Mutating an antibody against a DUF4286 domain-containing protein

The target, a DUF4286 domain-containing protein: MFLYNVTTIVEDAAAERWLKWMEEVHIPQVMGTGKFVSHRLLRVLDSPNEGVTYCAQYVAAQMADYLDYQEKFAPALQADVNKHFENQFVAFRTLMEYID

The starting antibody Fv: VH: QVQLQQSGPRLVRPSQTLSLTCAISGDSVSITSGIWSWIRQSPSRGLEWLGRTNYRNRWYNYYAVSVKSRITVNPDTSRNQFTLQLNSVTPEDTALYYCARIGGRIRLRYFLQYWGQGTLVTVSS VL: QSALTQPASVSGSPGQSITISCTGTSSDVGILEPLSWYQQHPDKAPKVLLYDVKKPPSGVSSRFSGSKSGNTASLTISGLQAEDQADYHCSSFIAFATMVFGGGTKLTVL

The predicted pose of the binder on its target:
């Protein structure tokens, strides 16, 4: 199984609105693609960076599901984040494989 | 406007410590209000990020894995400057060294907007 | 090995458009962000051209544009001019605070 981790640093003034939008709109849209079997939303403590740092984590059963997500769905979904929050966040993405 | 002025020796012998200073100036610019980095450039490796320092509720430092055992980046708030210290240098550390600041629309835009003038450091006996 | 791969060189004639690619490693499968482009003339420090893939800072010509598709970002220079002859570097923020540069691309204007 694979973990798609999106770490996002959000401007303090936008953080509450971003979190609500993530929970109510964006995460349901990502999960609605059918490419991920579970998700988790976390806040990073003791971040060295200004703003509020979150991790949105999505579990894909197979690499093919992740690759299909990236090819077919990610561009539109990432564009929608920018449409609502342009210049108010920065994101770092990491793909990981479960060892256990 | 932010200006970065570098200083330090240009010749260092192998096994010694390379030490460079980056002085920060400009309108209302404080070392506690930015992310300050060291980068080096050589023909064989191109541009190489070495590390950074920044203040939030305490000082944070991050270093490139390739130099992590030998590098220290030290802020100096009283002089509004930060230093690079690279221990146990070899000829492979010969490079053009830059200091730089992450800029843009503040902390949420991660690119190197302001660069020092560069210091060519030669490591040879 | 660099986590970002660029062609070693590209060339073009005045007035043409050229594209320089920057490709992430397979371990990052389609994601390198944030991504920036720098121009560097001989004996000068790099100067940022684009950040967040395609956004120019103030004072950068609209002849420079950026895009990203999958694991590859592209810098396009339209209307090539002699002063565009320089080295071009891409960079990304990988993991929480780690920055990486591509190997650089030398642009020759013929």
């Amino acid at each position: 199984m694979f973990l798609y981790n999106v770490t996002t640093i959000v401007e303090d003034a936008a953080a509450e609105r971003w979190l609500k939008w993530m929970e109510e709109v964006h995460i349901p849209q990502v999960m609605g693609t059918g490419k991920f079997v579970s998700h988790r939303l976390l806040r990073v403590l003791d971040s060295p960076n200004e703003g509020v740092t979150y991790c949105a984590q999505y579990v894909a059963a197979q690499m093919a599901d992740y690759l299909d997500y990236q090819e077919k769905f990610a561009p539109a979904l990432q564009a929608d984040v920018n449409k609502h929050f342009e210049n108010q966040f920065v994101a770092f993405r990491t793909l990981m494989e479960y060892i256990d | 406007q932010v200006q970065l002025q570098q200083s330090g020796p240009r010749l260092v012998r192998p096994s010694q410590t390379l030490s460079l200073t980056c002085a920060i100036s400009g309108d209302s610019v404080s070392i506690t209000s930015g992310i300050w980095s060291w980068i080096r450039q050589s023909p064989s490796r191109g541009l190489e990020w070495l590390g950074r320092t920044n203040y939030r509720n305490r000082w944070y430092n991050y270093y490139a894995v390739s130099v992590k055992s030998r590098i220290t980046v030290n802020p100096d708030t009283s002089r509004n400057q930060f230093t690079l210290q690279l221990n146990s240098v070899t000829p492979e550390d010969t490079a053009l060294y830059y200091c730089a600041r992450i800029g843009g629309r503040i902390r949420l835009r991660y690119f190197l907007q302001y660069w020092g003038q560069g210091t060519l450091v030669t490591v040879s006996s | 090995q660099s986590a970002l791969t660029q062609p070693a060189s590209v060339s073009g004639s005045p007035g043409q458009s050229i594209t320089i690619s920057c490709t992430g490693t397979s371990s990052d499968v389609g994601i390198l962000e944030p991504l920036s482009w720098y121009q560097q003339h001989p004996d000068k420090a790099p100067k940022v051209l684009l950040y967040d893939v395609k956004k120019p800072p103030s004072g950068v010509s609209s002849r420079f544009s950026g895009s990203k598709s999958g694991n590859t970002a592209s810098l396009t220079i339209s209307g090539l001019q002699a002063e565009d002859q320089a080295d071009y570097h891409c960079s990304s923020f990988i993991a929480f605070a780690t920055m990486v540069f591509g190997g650089g691309t030398k642009l020759t204007v013929l």

The site has two main parts. Heavy-chain CDR-H2 meets the polar target loop from D46 to G51, while CDR-H3 and the light chain cover strands bearing target T7, I9, V90, F92 and R93. Numbering runs sequentially along each chain and follows no antibody scheme. Every structure and binding outcome here is computed rather than measured. Each round is judged against the incumbent, the best design so far.

The first round tests heavy-chain R52L, replacing an arginine that hydrogen-bonds to target N49. Introduced into the starting design, it produces a large loss in predicted binding. The variant cannot be placed reliably on the target, perhaps because leucine has no polar group to hold the loop.

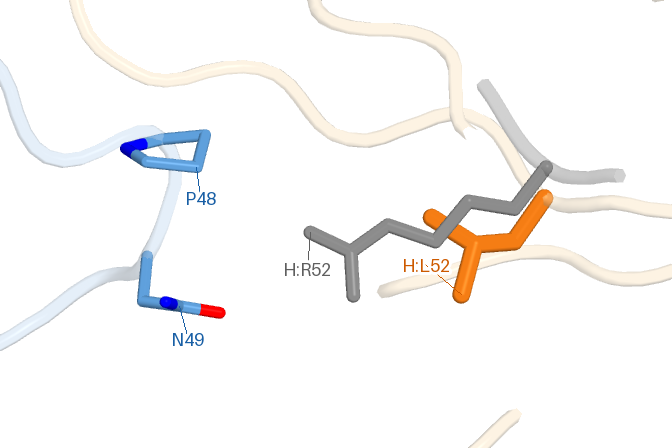
Heavy-chain R52L beside target P48 and N49, with the old side chain gray, the new one orange and the target residues blue. These views use one predicted model apiece and draw its polar contacts as dashes; some don't hold up in repeat predictions, and the text doesn't count them.

Heavy-chain R107A shortens a CDR-H3 residue that rests against target E50. Predicted affinity is roughly maintained, and the incumbent stays. Alanine touches target E11 instead, and heavy-chain R109 loses its hydrogen bond to target N87. Neither that bond nor the long side chain at 107 seems essential.

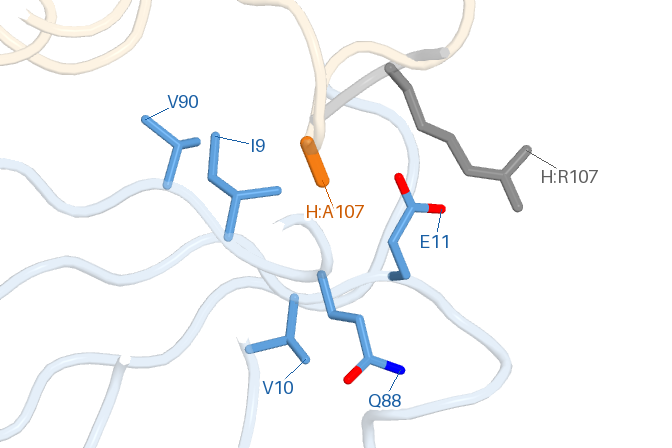
Heavy-chain R107A near target I9, V10, E11, Q88 and V90, with the old binder superimposed on the new pose.

Heavy-chain N54I replaces an amide that hydrogen-bonds to the backbone of target P48. It makes modelled binding much weaker, and no dependable pose emerges. Isoleucine cannot supply that bond, and its branched shape may fit poorly so close to the loop.

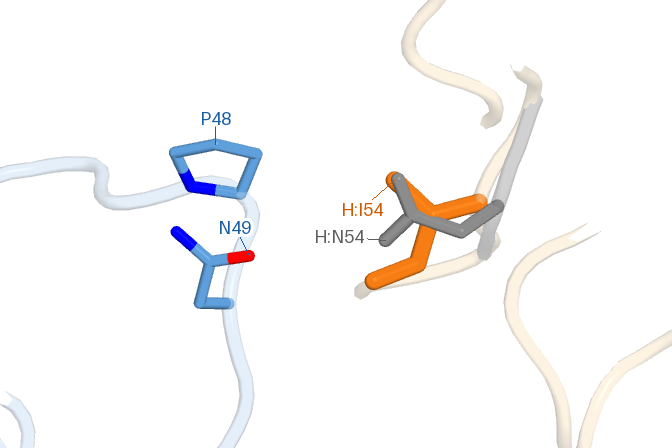
Heavy-chain N54I near target P48 and N49, with the variant superimposed on the earlier pose.

Heavy-chain Y60L exchanges a tyrosine that hydrogen-bonds to target D46 and lies against S47 and P48. The mutation produces a loss in predicted binding. The pose is uncertain, but a plausible cause is that leucine offers no polar partner to the aspartate.

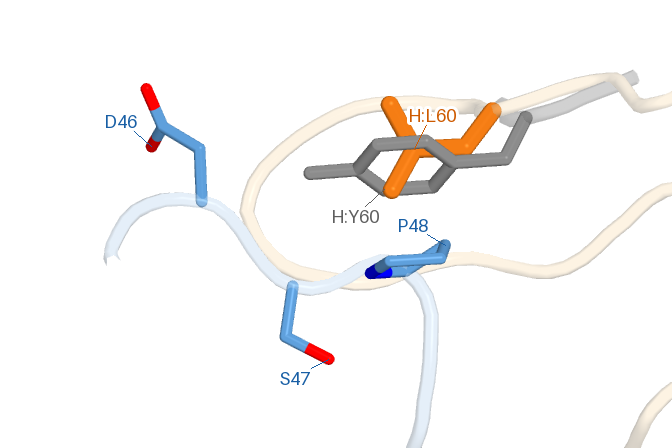
Heavy-chain Y60L with target D46, S47 and P48.

Light-chain P34H alters a CDR-L1 proline that sits on target V90 and F92. Computed affinity increases, and the variant becomes the incumbent. Histidine keeps both contacts and adds a hydrogen bond to the backbone of target A91, which probably helps fasten the strand. The pose also shifts: light-chain E33 reaches the backbone of target R93 and light-chain V29 meets target T94, while CDR-H3 trades some contacts for others. The benefit may therefore extend beyond the histidine itself.

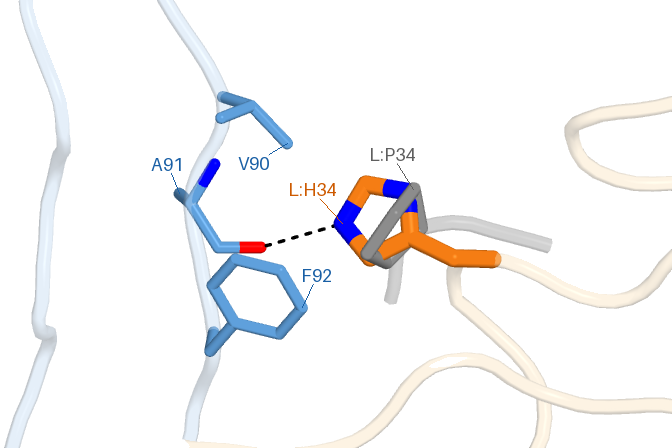
Light-chain P34H with target V90, A91 and F92.

The next round combines heavy-chain R56K + light-chain A95W. The arginine hydrogen-bonds to the target backbone at S47, N49 and G51 and leans on N49 and E50, while the alanine only grazes target F92. Together the mutations make predicted binding stronger, and both are carried forward. Lysine preserves the backbone bonds, tryptophan brushes target F92 and T94, and heavy-chain R109 regains its bond to target N87. These modest changes do not clearly explain the gain, and neither mutation can be credited alone.

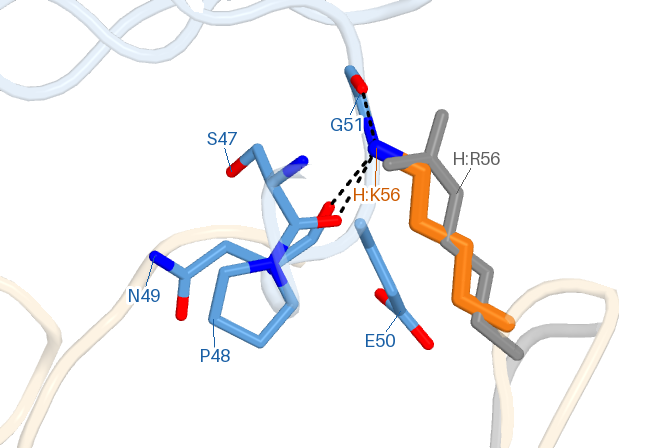
Heavy-chain R56K with the target loop from S47 to G51.

Heavy-chain R58L replaces an arginine that forms a salt bridge with target D46. Introduced into the incumbent, it produces a loss in modelled binding. Leucine finds no lasting contact, and heavy-chain Y60 also loses its hydrogen bond to target D46. The charge pair likely helps position its neighbors as well as attracting the loop.

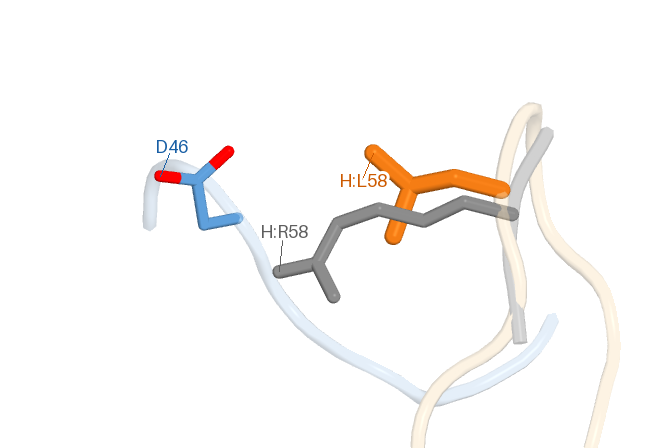
Heavy-chain R58L with target D46.

Light-chain E33F changes a glutamate that lies along target R93, pairing with its charge and hydrogen-bonding to its backbone. Predicted affinity decreases. Phenylalanine still rests on the arginine but makes neither polar interaction, suggesting that surface contact alone is a poor substitute.

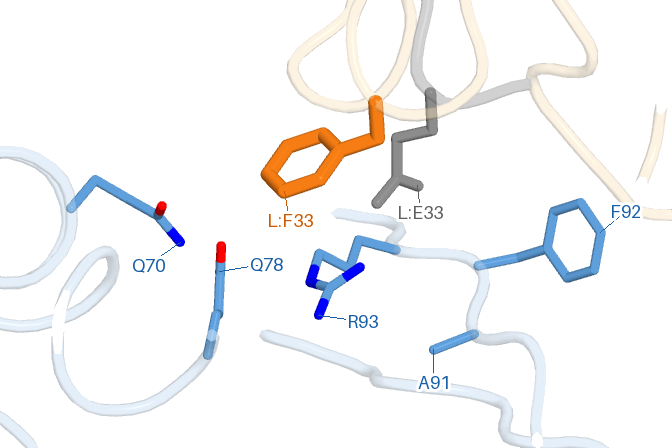
Light-chain E33F with target Q70, Q78, A91, F92 and R93.

Light-chain F96P replaces a CDR-L3 ring that, in the incumbent, only skims target S47, P48, N49 and T53. It makes predicted binding much stronger and is retained. Proline nestles against target P48, and its backbone hydrogen-bonds to N49. Nearby, light-chain W95 now settles on target T7 and I9, and light-chain F93 on target F92. The compact, rigid residue probably shapes CDR-L3 so that its aromatic neighbors can reach the strands.

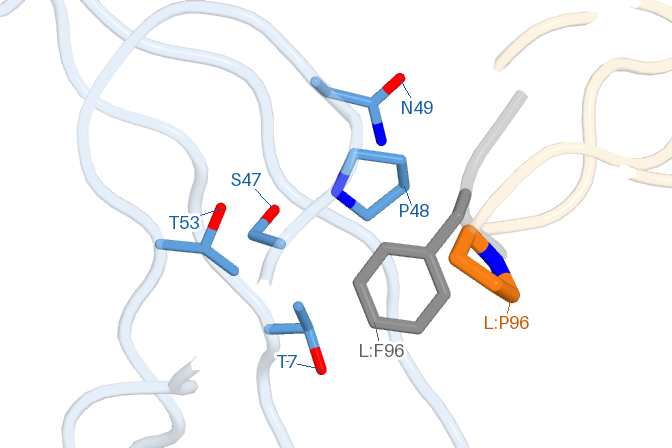
Light-chain F96P with target T7, S47, P48, N49 and T53.

Heavy-chain Y60R revisits the tyrosine that hydrogen-bonds to target D46 and covers D46 through P48. It produces essentially no net change in computed binding, so tyrosine stays. Arginine forms a salt bridge with target D46, bonds to its backbone and still contacts P48. Set beside the leucine result, this suggests that the position needs a hydrogen-bond donor with reach, aromatic or otherwise.

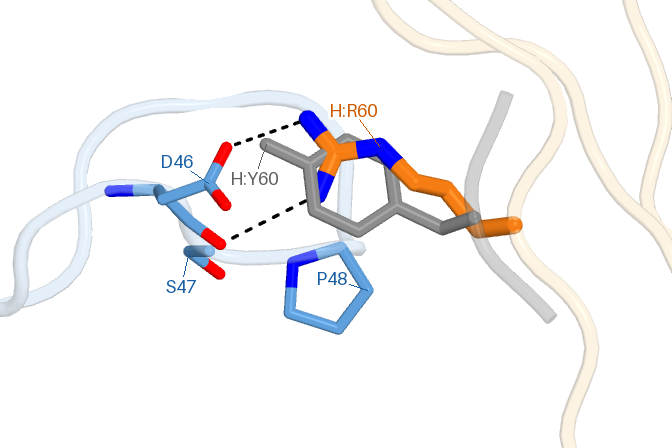
Heavy-chain Y60R with target D46, S47 and P48.

Heavy-chain K56S shortens the lysine that bonds to the target backbone at S47, N49 and G51. Relative to the incumbent, expected affinity decreases. Serine makes only glancing contact with the loop, and light-chain W95 loses touch with target I9, although heavy-chain Y60 gains a bond to the backbone of target S47. Arginine and lysine both bring a positive tip to the loop's carbonyls, whereas serine is probably too short to bridge them.

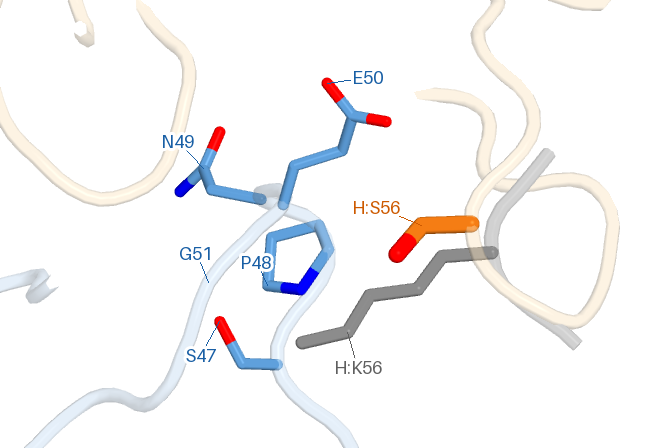
Heavy-chain K56S with the target loop from S47 to G51.

Heavy-chain Y110P replaces a CDR-H3 tyrosine that presses against target F92. It makes modelled binding much weaker. Proline has no persistent contact with the target, and heavy-chain L108 parts from target E11. Removing the ring and constraining the backbone may both contribute.

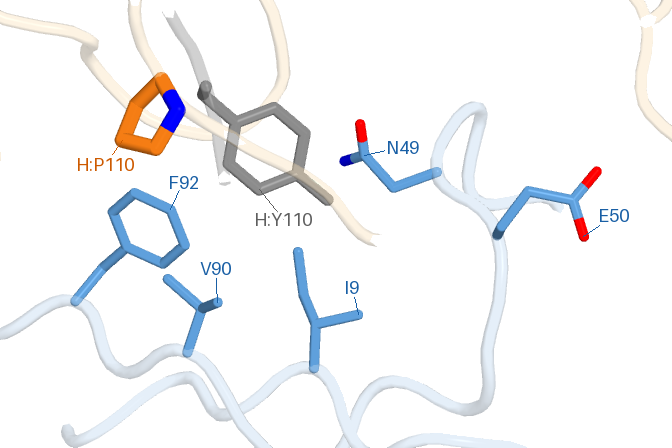
Heavy-chain Y110P with target I9, N49, E50, V90 and F92.

Heavy-chain I35L alters a CDR-H1 residue that scarcely reaches target N49. It produces no appreciable change in predicted binding and is not adopted. Leucine makes the same marginal contact, consistent with a position indifferent to this small change of shape.

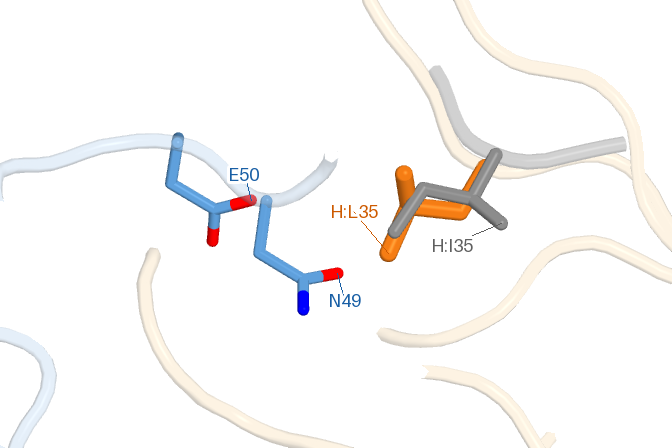
Heavy-chain I35L with target N49 and E50.

Light-chain E33D shortens the acid that engages both the side chain and backbone of target R93. Computed affinity is about maintained, and glutamate stays. Aspartate keeps the salt bridge and the hydrogen bond. Light-chain G30 gains a backbone-to-backbone bond with target R93, while heavy-chain Y110 loses contact with target F92. Given the phenylalanine result, the carboxylate appears to matter more than its exact reach.

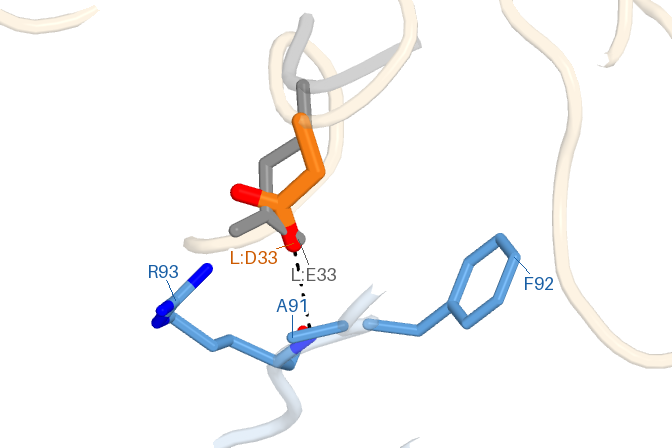
Light-chain E33D with target A91, F92 and R93.

Heavy-chain Y110F + light-chain P96E changes both the tyrosine on target F92 and the proline that engages target P48 and N49. The pair makes predicted binding much weaker. Phenylalanine contacts target I9, V90 and F92. Glutamate hydrogen-bonds to target S47 but gives up the proline's contacts, and light-chain W95 comes away from target T7, I9 and V44. A disturbed CDR-L3 is the likelier cause, though this round cannot separate the mutations.

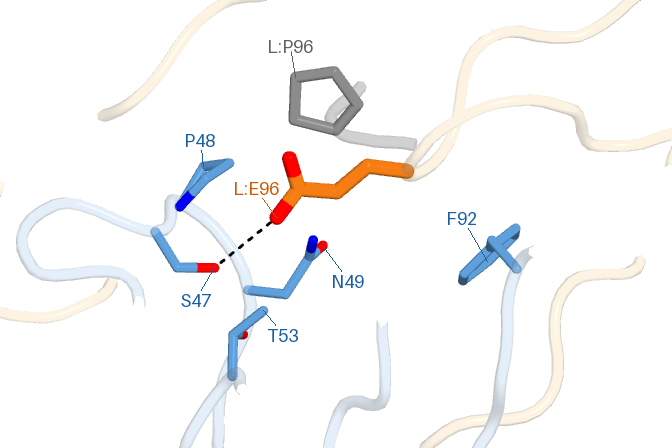
Light-chain P96E with target S47, P48, N49, T53 and F92.

The best design overall carries heavy-chain R56K with light-chain P34H + A95W + F96P, and is predicted to bind far better than the starting antibody.

Its sequence: VH: QVQLQQSGPRLVRPSQTLSLTCAISGDSVSITSGIWSWIRQSPSRGLEWLGRTNYKNRWYNYYAVSVKSRITVNPDTSRNQFTLQLNSVTPEDTALYYCARIGGRIRLRYFLQYWGQGTLVTVSS VL: QSALTQPASVSGSPGQSITISCTGTSSDVGILEHLSWYQQHPDKAPKVLLYDVKKPPSGVSSRFSGSKSGNTASLTISGLQAEDQADYHCSSFIWPATMVFGGGTKLTVL

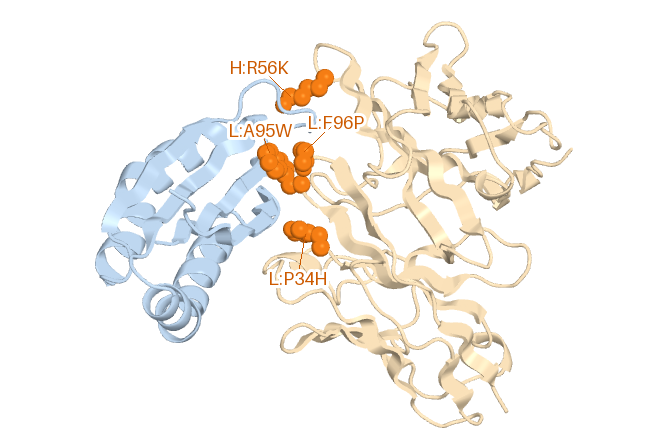
The whole final complex, with the target pale blue, the binder pale orange and the side chains that differ from the start as orange spheres.

At the target's D46 to G51 loop, the predictions favor polar partners on the heavy chain: arginine at 52, asparagine at 54, a long cation at 56, arginine at 58, and tyrosine or arginine at 60. Over the strands they favor an aromatic ring at heavy-chain 110, histidine at light-chain 34 to reach the target backbone, and an acid at light-chain 33 opposite target R93. Between loop and strands they favor light-chain P96, alongside which light-chain W95 spreads over target T7, I9, V44, T53 and F92. Heavy-chain 35 and 107 tolerate the substitutions tried. The predictions argue against trading polar anchors for hydrocarbon side chains, cutting heavy-chain 56 down to serine, placing proline at heavy-chain 110 and, probably, giving up the proline at light-chain 96.